Scientist: The target is a Christiangramia 4-amino-6-deoxy-N-acetyl-D-hexosaminyl-(lipid carrier) acetyltransferase, or one domain of it: MIDDNPEIENFQGFSVELPAEIAGNSEVVLAIGNNKIRQKLSRKLSVNFSRALIHTKAHISENIQIGDGSVVMAMAVIHPDVQIGNHSIINTGAIVEHDAVLGDFVHISPGAVVTGNAKIGEGTHIGAGATLIPGVKIGKWATIGAGAVIISDVPDYAVVVGNPGKIVKFNKTEDE

The starting design is a 76-residue minibinder: MRRPKDQLFAILDDGGETLTVYLGDRPRTVRFLPAAPDERNEAIVVRTPDGRITVHQLVLRGDDLRLRATYDVEFR

The two are predicted to dock like this:
């Protein structure tokens, strides 16, 4: 017998079913840190995601594009001409330098430095306090370990740690 | 700094214990039920067209995301 309570039906993960307060015109914020889970839920829900959420203590320069569902936390600094996709997280004290391009579902962890003209693919997580050199390209769904120093391009799905950064594995076998 | 008076956002603390919901610069806090050691609290905040705001505490365990509790939040 299937229980008609919608909240019970949400126990199957990706099947989050919220009661009637989620109407088609509802505004939704996903306060979810895991990039893949945030992506899956964003695709499941047919709602209006909130415009980019910018903490009052963040510094936002001119000519910035930040997609819906994205958040910019306290003490983060975003320099001119930066583009940030949907549902991305610029966490506490992170620095995103001029002309950087970040995809959807990116997470820039506290204190990380994304230098000028860097490109970061969808779903990539830049660990706390990591530093990228200017112009580096980071692929999609990559993981950059906390405190890593990235001095060369990182392929899709790579897990990179250390200073200088070295690939230690690929997420595709440990994805999810 | 730009602070739209009606912009909704939320910050879950590092421990997953307290969600702070902002409407513009007005905060409200919600204390979540504790997560088990193999779980992580996550949150969804919803504002319906009539202005009602609810917080949904979700629990992530592996690939499962389930609803744990719902809280009404009022900004008078």

How does it sit?

Colleague: Its structures and binding outcomes are all in silico predictions, not measurements. The binder's fourth strand pairs with a target strand, with Ala43, Val45 and Arg47 making backbone hydrogen bonds to target Ala31, Val29 and Glu27. Its first strand rests against target Val29, Leu53, His55 and Met73.

Scientist: Take binder mutations Leu65→Ile and Leu67→His, on the sixth strand. Leu65 packs against target Val16, and Leu67 grazes Leu18. Should this variant bind worse than the parent sequence, our best so far?

Colleague: No, it is predicted to bind about the same, so the parent stays. Ile65 touches target Phe14 and Val16, while His67 has no lasting contact. Position 65 remains hydrophobic, and Leu67 probably offered little to lose.

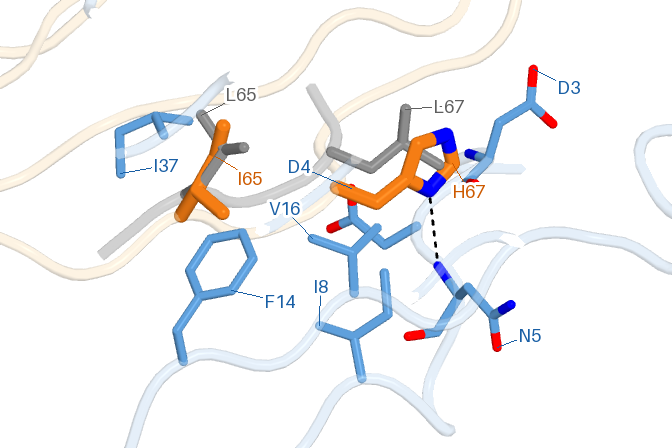
Leu65→Ile and Leu67→His near target Phe14 and Val16, with old side chains gray, new ones orange and target residues blue. Throughout, dashed lines are the polar contacts of just the one model drawn; the description keeps to bonds found in a majority of the models.

Scientist: Arg47 forms a salt bridge with target Glu27, and loop residue Pro49 touches Asn25. How would you classify Arg47→Leu with Pro49→Ile?

Colleague: Affinity-reducing, as modelled. Ile49 still meets target Asn25, but Leu47 keeps only the backbone bond. Losing a positive charge beside Glu27 may matter, though either mutation could be responsible.

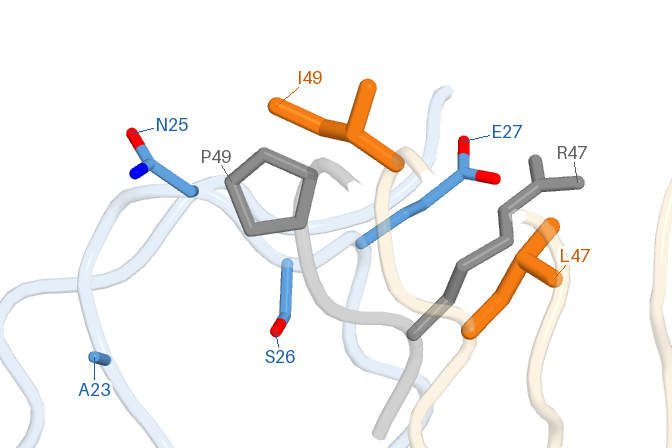
Arg47→Leu and Pro49→Ile near target Asn25 and Glu27.

Scientist: Phe9 lies against target Leu53 and His55, and Tyr22, on the second strand, brushes His55. Is Phe9→Tyr with Tyr22→His predicted to strengthen or weaken binding?

Colleague: Neither; predicted binding stays about the same, and the parent is kept. Tyr9 holds target Leu53, though neither new residue steadily touches His55. Retaining an aromatic ring at 9 may suffice.

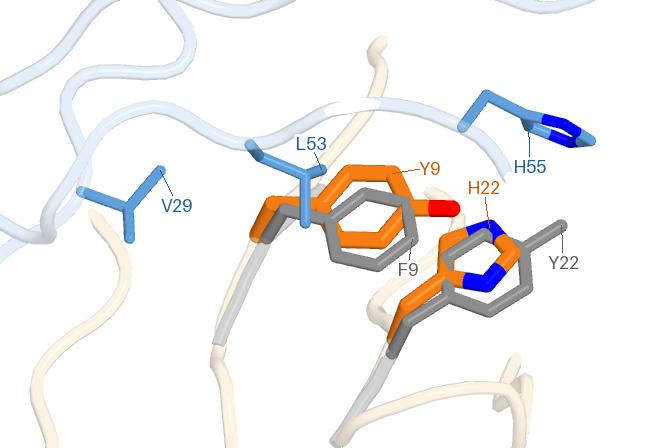
Phe9→Tyr and Tyr22→His near target Leu53 and His55.

Scientist: Neither Arg2 nor Asp64 has a steady target contact. Should Arg2→Lys with Asp64→Arg bind worse?

Colleague: No, it is expected to match the parent, which stays. Arg64 reaches target Ser15 and Lys2 remains free, suggesting these peripheral charges matter little.

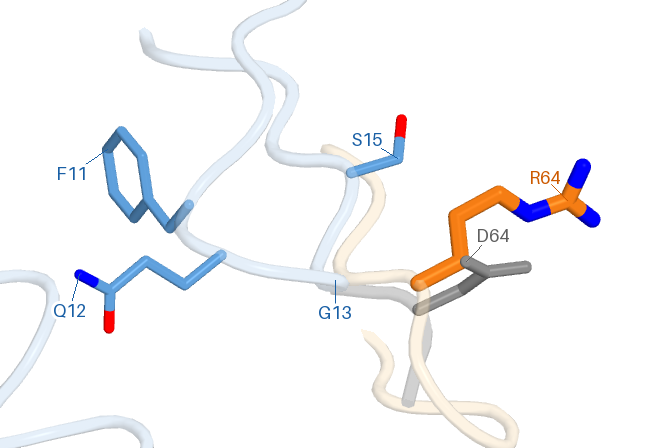
Asp64→Arg near target Gln12 and Ser15.

Scientist: Ile44 packs against target Leu30 and Leu41, while Thr70 skims Glu21. How does Ile44→Phe with Thr70→His classify?

Colleague: Neutral in the prediction, so it is not adopted. Phe44 adds target Ile22 and Val28, and His70 makes no stable contact. This hydrophobic patch apparently accommodates a larger side chain without obvious benefit.

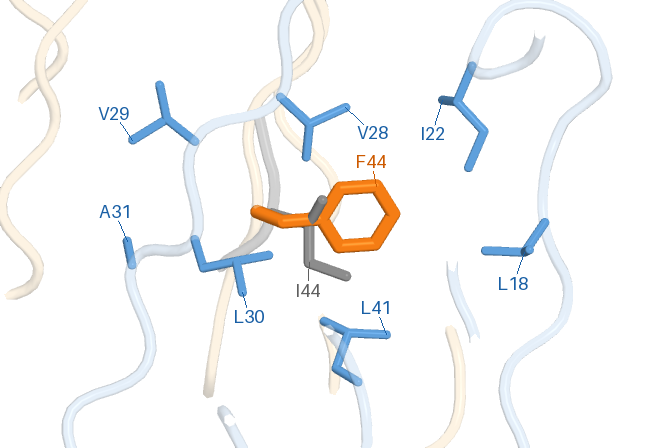
Ile44→Phe among target Ile22, Val28, Leu30 and Leu41.

Scientist: Does Arg47→Tyr with Arg66→Gln strengthen or weaken binding? Arg47 has its salt bridge, and Arg66 no regular partner.

Colleague: It is predicted to weaken it. Gln66 touches target Glu17, but Tyr47 keeps only the backbone bond. The binder also shifts, taking Leu8 off target Val29. The missing charge at 47 is again a possible cause.

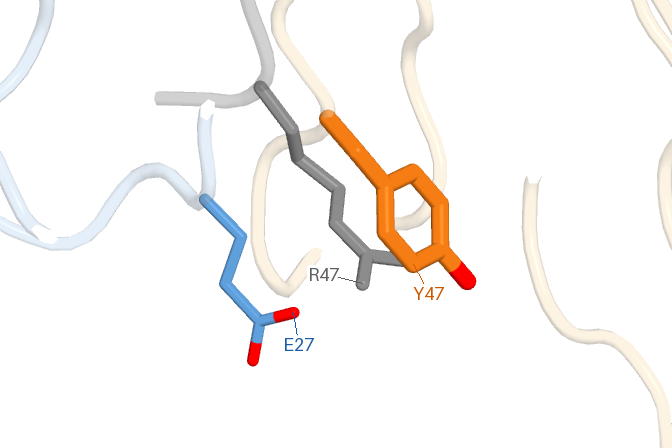
Arg47→Tyr beside target Glu27.

Scientist: Arg47→Ser with Leu67→Met changes the same salt-bridging residue and the leucine grazing target Leu18. Should it bind worse?

Colleague: Yes, far worse by prediction. Met67 reaches target Val16, but Ser47 retains just the backbone bond and Leu8 leaves Val29. A short, neutral serine may serve Glu27 poorly, although Met67 could contribute.

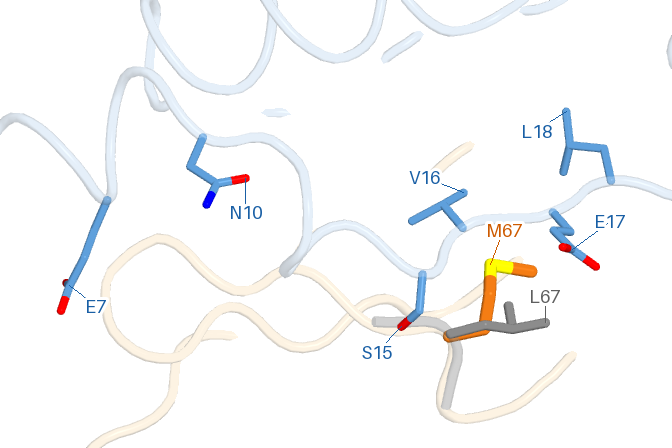
Leu67→Met near target Val16, Glu17 and Leu18.

Scientist: How would you classify Phe9→Tyr with Tyr22→Glu? The parent still has Phe9 on target Leu53 and His55, and Tyr22 just reaching His55.

Colleague: Affinity-enhancing, as computed, and both mutations enter the parent. Tyr9 keeps both contacts, and Glu22 only brushes target His55. This differs from the earlier Tyr9 variant only at 22, so glutamate outperforms histidine there. An acid may suit the nearby histidine, but the contacts explain little.

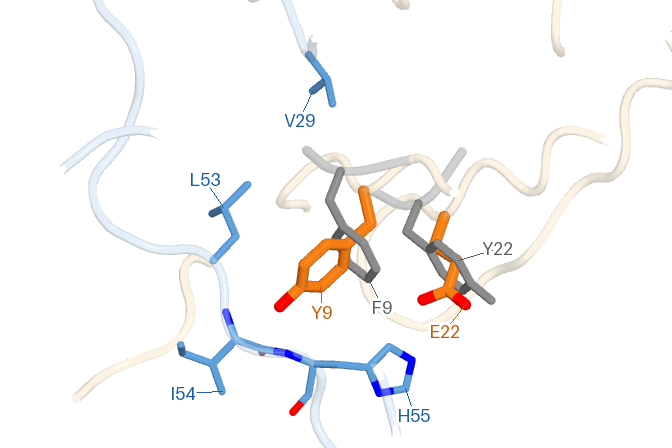
Phe9→Tyr and Tyr22→Glu near target Leu53, Ile54 and His55.

Scientist: In this parent, Leu8 touches target Val29 and Leu67 touches Pro19. Does Leu8→Trp with Leu67→Tyr strengthen or weaken binding?

Colleague: It is predicted to strengthen it, and both carry forward. Trp8 hydrogen-bonds to target Glu27 and covers Val29 and Leu53. Tyr67 lies along target Glu17, Leu18 and Pro19, making a backbone bond with Glu17. The larger rings probably bury more surface, though their shares cannot be separated. Arg47 loses its salt bridge, so that bridge is not essential.

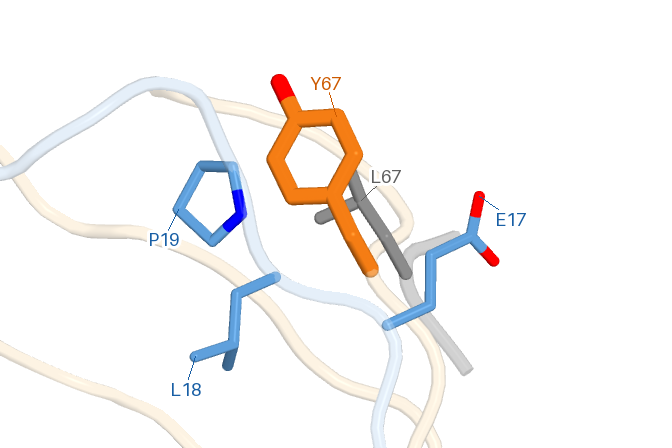
Leu67→Tyr beside target Glu17, Leu18 and Pro19.

Scientist: Arg40 has no steady contact, while Ile44 sits on target Leu30 and Leu41. Should Arg40→Met with Ile44→Asp bind worse?

Colleague: Yes, predicted binding is far worse, and the binder cannot be placed reliably. Burying an acid among leucines is the likely problem, since hydrophobic phenylalanine was tolerated there, but Met40 is not tested separately.

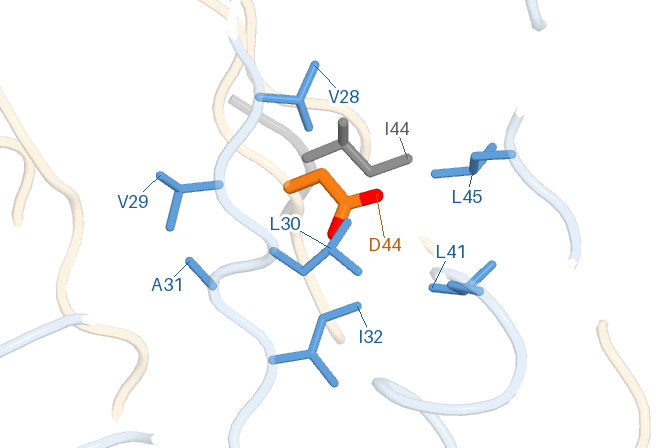
Ile44→Asp near target Val28, Leu30 and Leu41.

Scientist: Loop residue Pro4 makes no lasting contact, and Ile11 rests on target Met73. How do you classify Pro4→Glu with Ile11→Ala?

Colleague: Affinity-enhancing in the model, making this the new parent. Ala11 still touches target Met73, Glu4 stays free, and binder Asp63 and Asp64 lose hydrogen bonds to target Ser15. The contacts do not account for the gain.

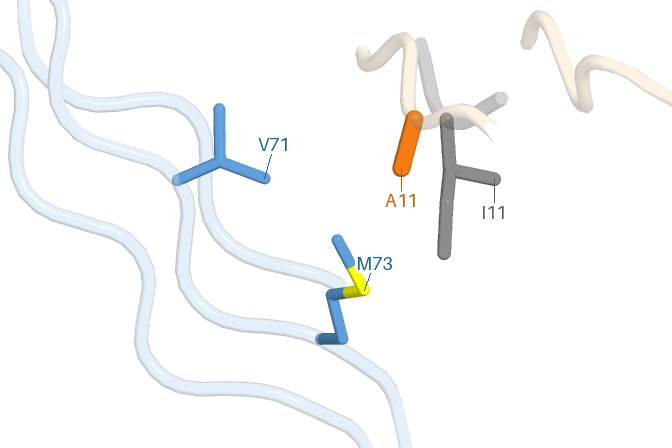
Ile11→Ala near target Val71 and Met73.

Scientist: Ala43 and Arg47 now offer only backbone bonds, to target Ala31 and Glu27. Does Ala43→Ser with Arg47→Tyr strengthen or weaken binding?

Colleague: It is predicted to weaken it. Both bonds survive, Tyr47 packs against target Glu27, and the Ser15 bonds return, so the contacts give no clear reason. Arginine's charge may help even without a salt bridge, or serine may be too polar beside Ala31.

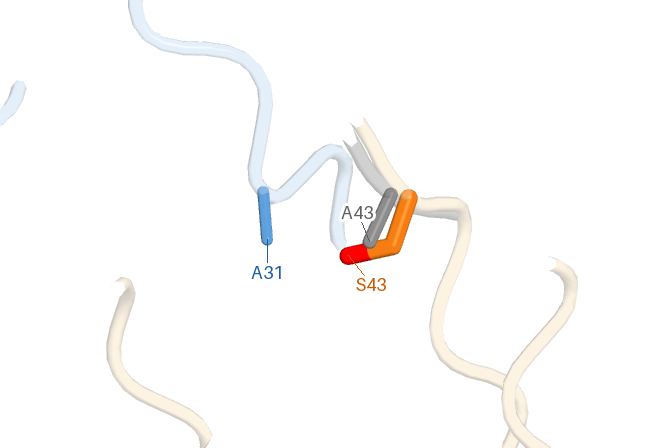
Ala43→Ser beside target Ala31.

Scientist: Thr48 grazes target Ser26, and fifth-strand Leu58 lightly touches Val16 and Leu41. Should Thr48→Lys with Leu58→Arg bind worse?

Colleague: Yes, it is expected to bind worse. Lys48 meets target Glu21, while Arg58 skims Ile32, Ile37 and Leu41. The binder shifts, losing Glu42's bond to target Gly33 and Leu60's contact with Ile37. A charge among those hydrophobic residues may be to blame.

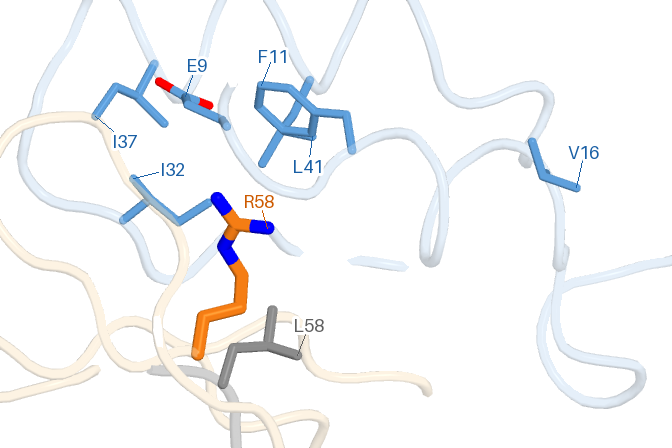
Leu58→Arg near target Ile32, Ile37 and Leu41.

Scientist: Ala10 just reaches target Val29, Leu53 and Val71, and Ala43 pairs with Ala31. How does Ala10→Phe with Ala43→Leu classify?

Colleague: Strongly affinity-reducing, by prediction. Phe10 presses against all four of those target residues and Met73, and Leu43 keeps its backbone bond. But binder Tyr9 loses target Leu53 and Val71. Either bulky replacement may crowd a closely fitted interface.

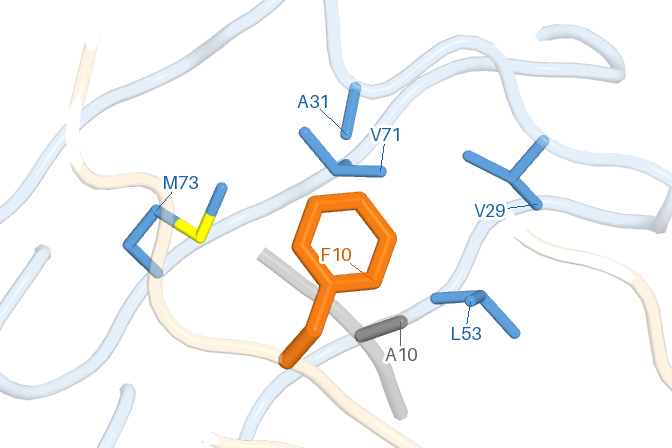
Ala10→Phe among target Val29, Ala31, Leu53, Val71 and Met73.

Scientist: Tyr9 now spans target Leu53, Ile54, His55 and Val71, with Ala10 making its light contacts alongside. Does Tyr9→Asp with Ala10→Ile strengthen or weaken binding?

Colleague: It is predicted to weaken it. Asp9 retains only target His55. Ile10 packs against target Val29, Ala31 and Val71, while binder Ala11 loses Met73. Lost aromatic packing and crowding at 10 are both plausible causes.

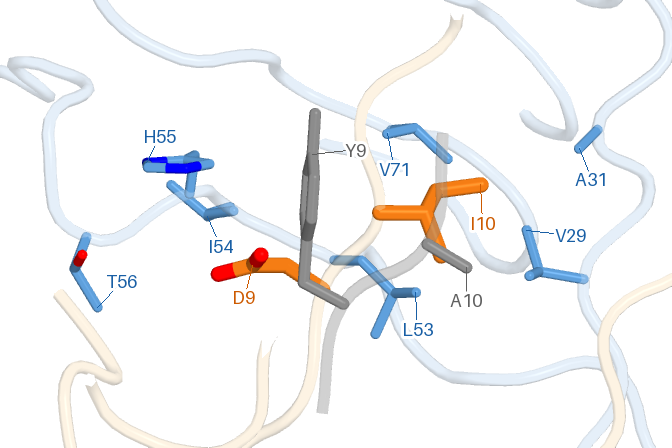
Tyr9→Asp and Ala10→Ile near target Val29, Leu53, His55 and Val71.

Scientist: Which design is best overall?

Colleague: The one carrying Pro4→Glu, Leu8→Trp, Phe9→Tyr, Ile11→Ala, Tyr22→Glu and Leu67→Tyr. It is predicted to bind far better than the start, with a confidently modelled interface: MRREKDQWYAALDDGGETLTVELGDRPRTVRFLPAAPDERNEAIVVRTPDGRITVHQLVLRGDDLRYRATYDVEFR

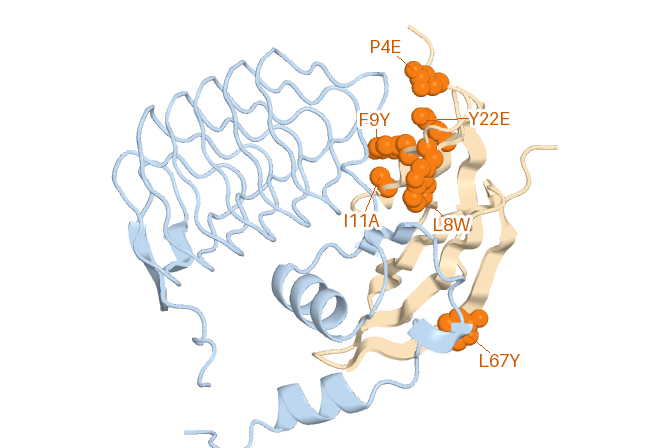
The final complex, with the target pale blue, the binder pale orange and side chains that differ from the start as orange spheres.

Scientist: What does this target want from a binder?

Colleague: The predictions favor backbone pairing from binder positions 43, 45 and 47 to target Ala31, Val29 and Glu27, with a hydrophobic residue at 44 against Leu30 and Leu41. They favor aromatics at binder 8 and 9 over the surface around target Leu53, small residues at 10, 11 and 43, glutamate at 22 and arginine at 47. Tyrosine at 67 and hydrophobic residues at 58, 60 and 65 also suit it.

They disfavor charges at 9, 44 or 58, extra bulk at 10 or 43, and replacing Arg47. Because mutations came in pairs, most of these preferences are inferences.